Engineer: The target is a DUF2922 domain-containing protein from Clostridiaceae. Its site spans strand, helix and loop residues, mixing hydrophobic and charged side chains.

Target sequence: MNTLTMTFLTKEGKKWNLRLPKVREDILDEEVEALMSAIISKNVLFDGEKELVDIESASINREEELIA

Starting minibinder: SEEEKRKKGLIRMAVTIYIQQIASLKAANEGKLSDEEIVERVFKRMLNLLEKFKVDVEEFLKESGKYGKIAKKIYEKLKKN

Computed backbone of the complex, before any changes:
């Protein structure tokens, strides 16, 4: 299972994480950047002063299931 | 097909974001806002993301359970105007 963790910078200068489970293994860096940019530009995730203003980082954590 | 897999992935990501945002807003406004008010705020913002990525809104609503049913009423009202 691949979990995408997207880290944003808030207007207050703090980090905020968004985690999406079960992303495609072959998701492209460009697709991740486009999603994060849209989240910021469309003001999707938050109201008020905790507004997301910048991209900090993104990572994919790959987990192998021991029992399926 | 790869296109179908990409579309399904986008719907899943959008639904996950939607549900997480509803939970966050409910926690921040415990007892102050109804589910309808919460859904209206979150869903209207989600529409901007759905349009950007050309996500099928009807499929998004179908996959969003209870909060998709509430949002569908809002969506139908928006389409009438």

How do they meet?

Analyst: All structures and binding outcomes here are computed, not measured. On binder helix 1, M13, T16 and I17 cover target L20. On helix 2, L49 and F53 lie against the target's helix around A38.

Engineer: What comes of the binder substitutions Q21->E, R45->K and K52->M?

Analyst: The design is predicted to bind more weakly. Originally, Q21 touches target L45, R45 meets target V44 and D47, and K52 rests on target A38. The variant cannot be placed reliably, leaving the cause open.

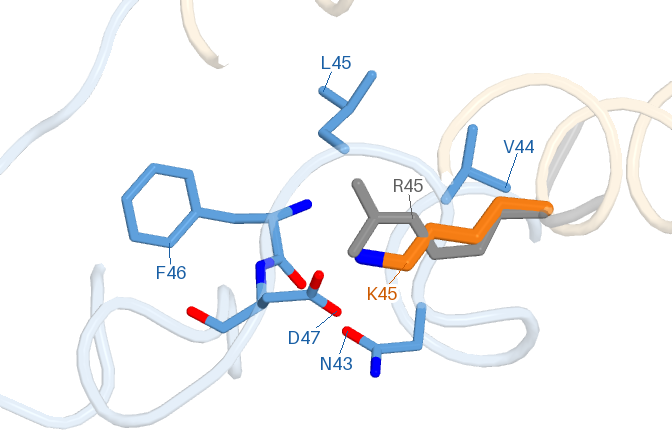
R45->K overlaid on the earlier pose near target V44 and D47, with the old side chain gray, the new orange and target residues blue. Each close-up shows one of several predicted models, with close polar atoms joined by dashes; a bond that most other predictions lack is treated as absent in the text.

Engineer: And M13->L, Q21->F and M46->N?

Analyst: They are predicted to weaken binding. The new contacts are uncertain, but leucine may fit target L20 less well than flexible M13. M46 only grazes target V44, so asparagine might instead disturb the binder's fold.

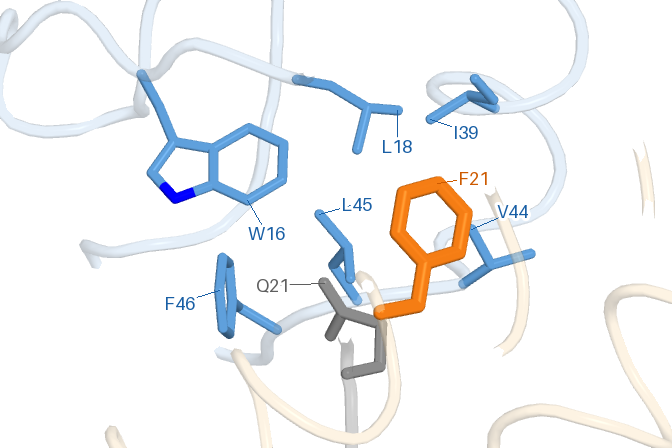
Q21->F beside target W16, L45 and F46.

Engineer: What about T16->N, R45->V and L49->V?

Analyst: That set is predicted to be harmful. No dependable pose emerges. Valine is short and a poor helix former, so it may lose the packing R45 and L49 provide on target V44.

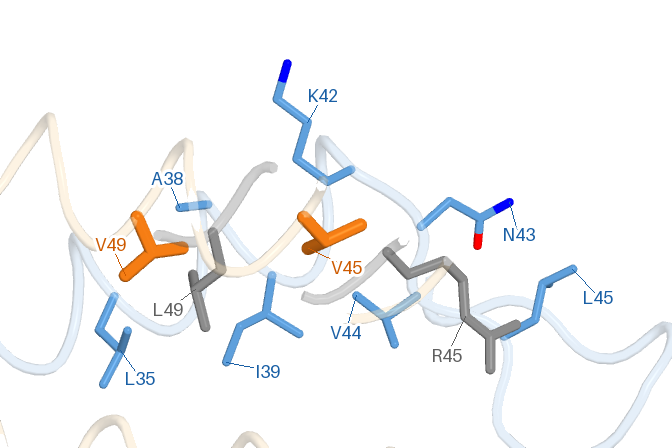
R45->V and L49->V near target A38 and V44.

Engineer: Suppose we take E2->Y, L49->F and F53->S.

Analyst: This is predicted to destabilize the complex. Its geometry is unclear, but tyrosine cannot keep E2's salt bridge to target R24, and serine probably cannot replace F53's ring over target A34, L35 and A38.

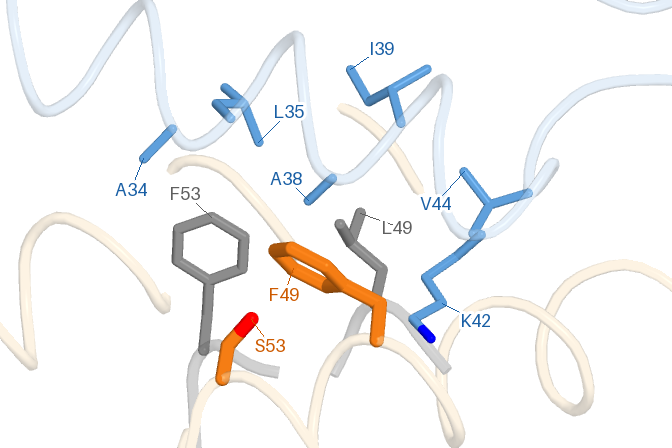
L49->F and F53->S facing target A34, L35 and A38.

Engineer: How do Q20->K, Q21->R and N48->D fare?

Analyst: Weaker binding is predicted, with no trustworthy placement. Beforehand, Q20 hydrogen-bonds to target R19's backbone and N48 touches target K42. Adding positive charge near that arginine may be unfavorable.

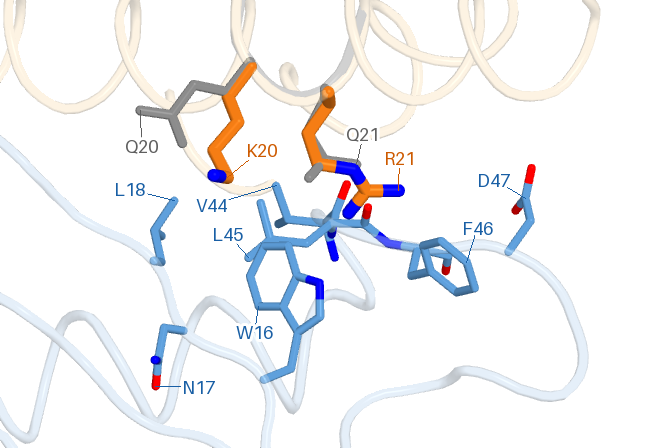
Q20->K and Q21->R overlaid on the earlier pose near target W16, L18 and L45.

Engineer: And R45->S, L49->E and F53->N?

Analyst: They are predicted to be damaging. The original residues cover target A34, L35, A38 and V44. The pose is unresolved, but polar replacements would plausibly suit that hydrophobic surface poorly.

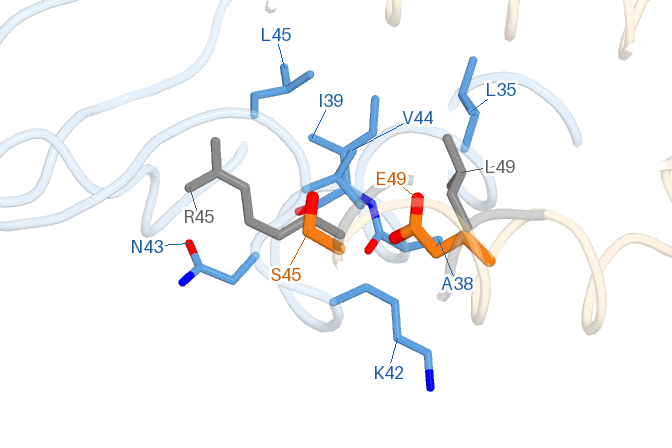
R45->S and L49->E overlaid on the earlier pose near target A38 and V44.

Engineer: What about A28->L and K52->E?

Analyst: This design is predicted to bind more tightly and replaces the start as the working design. Where K52 lies on target A38, E52 forms a salt bridge with target K42, suggesting better charge matching. Binder R45 also gains a hydrogen bond to target N43's backbone. Binder L28 has no consistent contact, though it could still contribute.

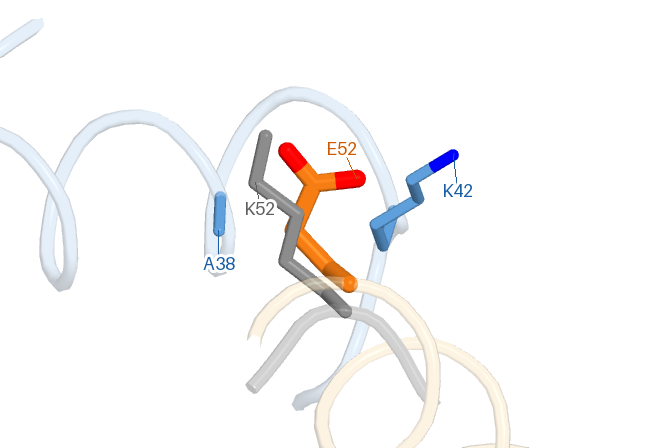
K52->E beside target A38 and K42.

Engineer: From there, L10->M, R45->K and N48->L?

Analyst: They are predicted to be helpful and are carried forward. K45 keeps arginine's contacts with target N43, V44 and F46, while L48, like asparagine, touches target K42. M10 has no steady partner, and binder L49 loses target V44, so the contacts don't explain the gain.

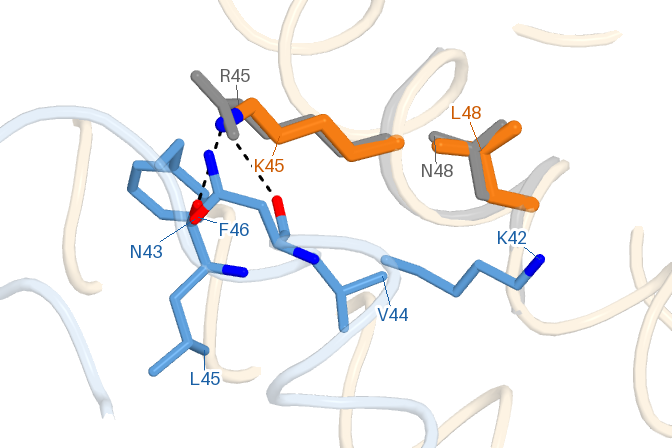
R45->K and N48->L along target K42 through F46.

Engineer: How about Q21->Y, K45->Y and L48->Y?

Analyst: The design is predicted to bind far more weakly. The replaced residues fit along target K42 through F46. Three bulky rings might crowd that stretch, though there is no credible pose to check.

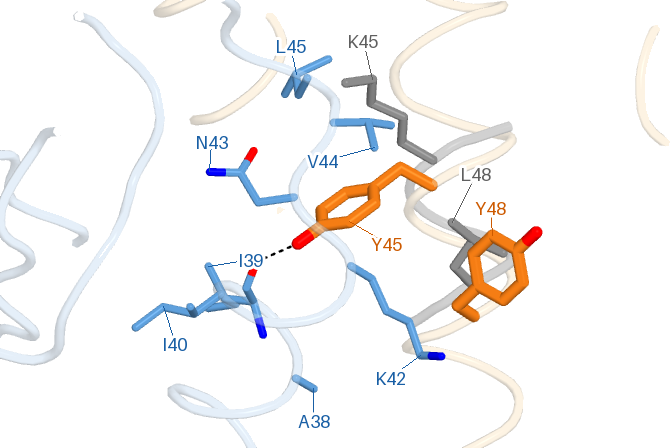
K45->Y and L48->Y near target K42, N43 and V44.

Engineer: And R6->I, Q21->D and L25->M?

Analyst: These are predicted to be very harmful, and the new arrangement is uncertain. Isoleucine cannot keep R6's salt bridge with target E31. Aspartate may also be costly beside hydrophobic target L45 and F46, where Q21 sits.

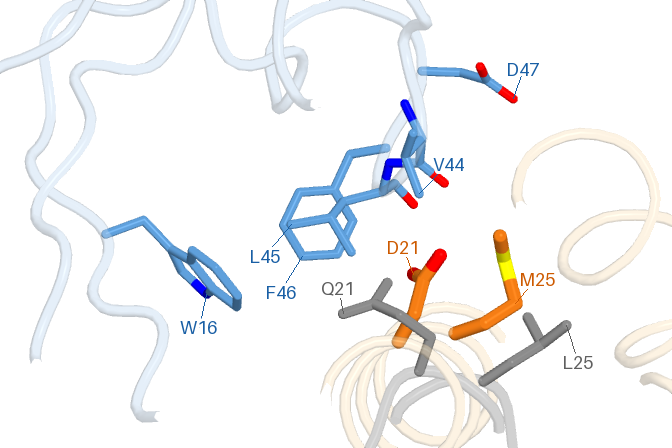
Q21->D and L25->M near target L45, F46 and D47.

Engineer: What follows from I17->M, R41->K and L49->K?

Analyst: They are predicted to destabilize the complex greatly. In the working design, I17 contacts target L18 and L20, R41 pairs with target D47, and L49 covers target L35 and A38. Burying a lysine at 49 is a plausible cost, but the variant's contacts are unknown.

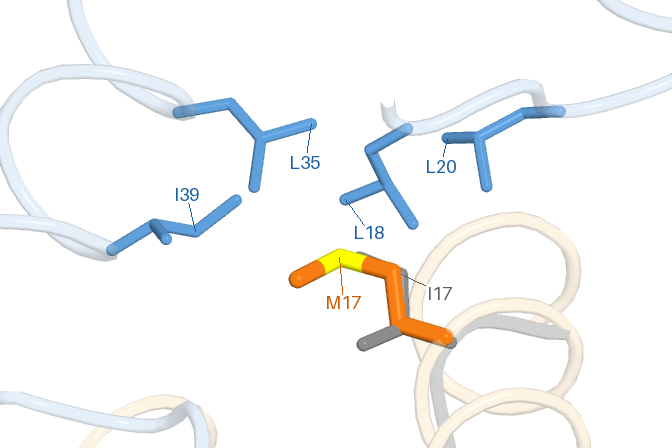
I17->M overlaid on the earlier pose near target L18, L20 and L35.

Engineer: Consider T16->V, K45->Y and F53->Y.

Analyst: Much weaker binding is predicted, without a reliable pose. Tyrosine may disrupt K45's fit against target N43, V44 and F46, or bring an unsatisfied hydroxyl to F53's hydrophobic patch.

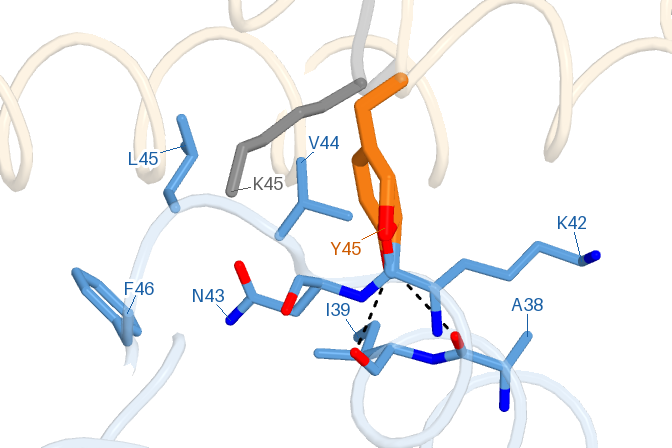
K45->Y beside target N43, V44 and F46.

Engineer: What about Q21->R, I22->E and L28->I?

Analyst: The combination is predicted to be highly damaging. Yet R21 keeps Q21's contact with target L45, hydrogen-bonds to its backbone and pairs with target D47. Position 28 loses only glancing contacts, so the interface doesn't account for the drop. Position 22 has no steady target contact, and a charge there might unsettle the binder itself.

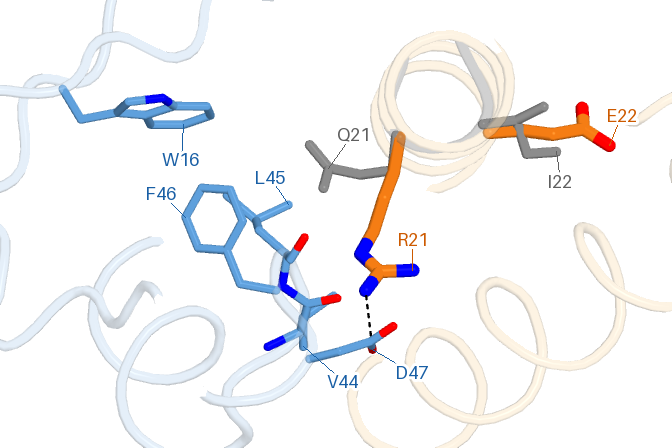
Q21->R and I22->E with target L45, F46 and D47.

Engineer: And G9->I, A23->P and S24->K?

Analyst: They are predicted to strengthen binding and join the working design. I9 rests against target R24, where glycine offers no side chain. Binder K5 gains a salt bridge to target D26, and binder M10 and M13 reach target L35. These gains may outweigh K24 touching target F46 more lightly than serine does. Proline usually strains a helix, and P23's role is unclear.

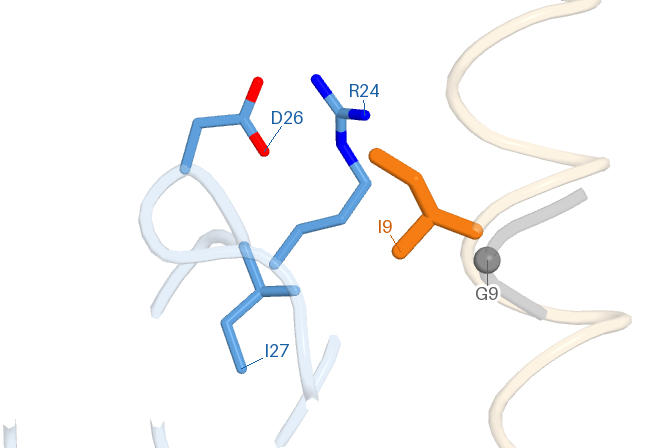
G9->I beside target R24, D26 and I27.

Engineer: How do Q20->E, K24->M and K45->H fare?

Analyst: They are predicted to weaken binding sharply. Q20 and K45 hydrogen-bond to the target backbone at R19 and N43. With placement uncertain, I can only infer that glutamate, lacking a side-chain donor, and the shorter histidine endanger those bonds.

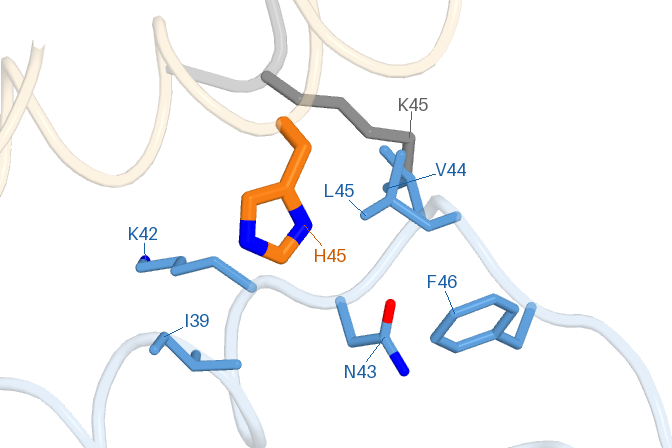
K45->H near target N43, V44 and F46.

Engineer: What about A14->L, I19->L and N29->A?

Analyst: These are predicted to be advantageous and are kept. L14 newly brushes target L35, while positions 19 and 29 still lack steady contacts. Binder L28 loses target D47, and binder L49 loses target L35. That offers little explanation, although L19 and A29 favor helices more than their predecessors.

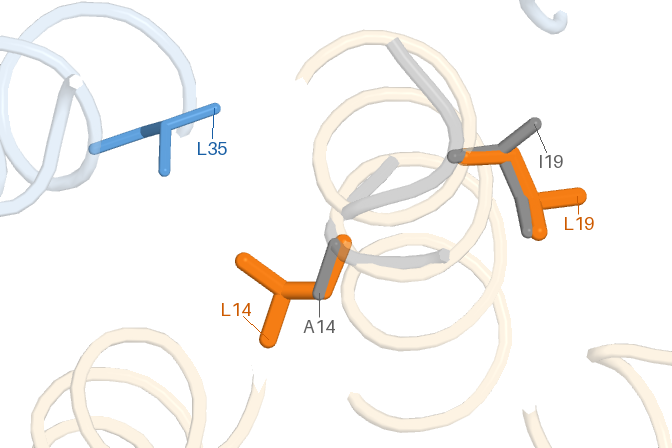
A14->L and I19->L with target L35.

Engineer: Which design is best overall?

Analyst: That one, predicted to bind far more tightly than the start, with a confidently modelled interface. It carries G9->I, L10->M, A14->L, I19->L, A23->P, S24->K, A28->L, N29->A, R45->K, N48->L and K52->E.

Final sequence: SEEEKRKKIMIRMLVTIYLQQIPKLKALAEGKLSDEEIVERVFKKMLLLLEEFKVDVEEFLKESGKYGKIAKKIYEKLKKN

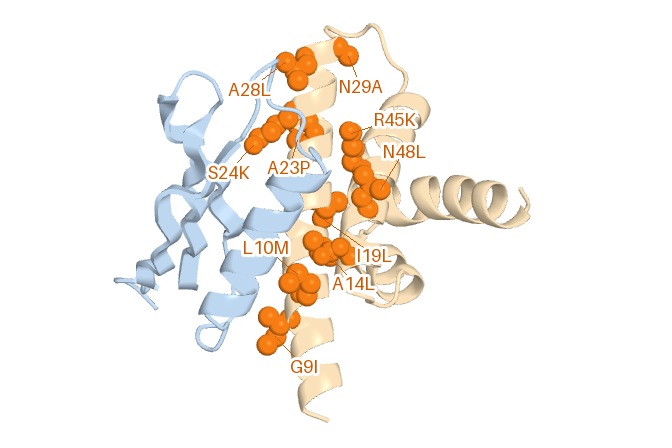
The final complex, with the target pale blue, the binder pale orange and side chains that differ from the start as orange spheres.

Engineer: So what does this target want from a binder?

Analyst: The predictions favor broad hydrophobic coverage: binder M13 and I17 on target L20 and L35, binder L49 and F53 around target A38, and binder L25, L28 and V42 on target F46. Binder I9 and L48 add packing on target R24 and K42.

They also favor hydrogen-bond donors at binder R12, Q20, Q21 and K45 to meet the target backbone, and positive K5 and R6 opposite target D26 and E31.

They disfavor designs that replace Q21, put polar residues at binder 49 or 53, or put short or aromatic side chains at 45. Since the substitutions come in groups, each positional preference remains an inference.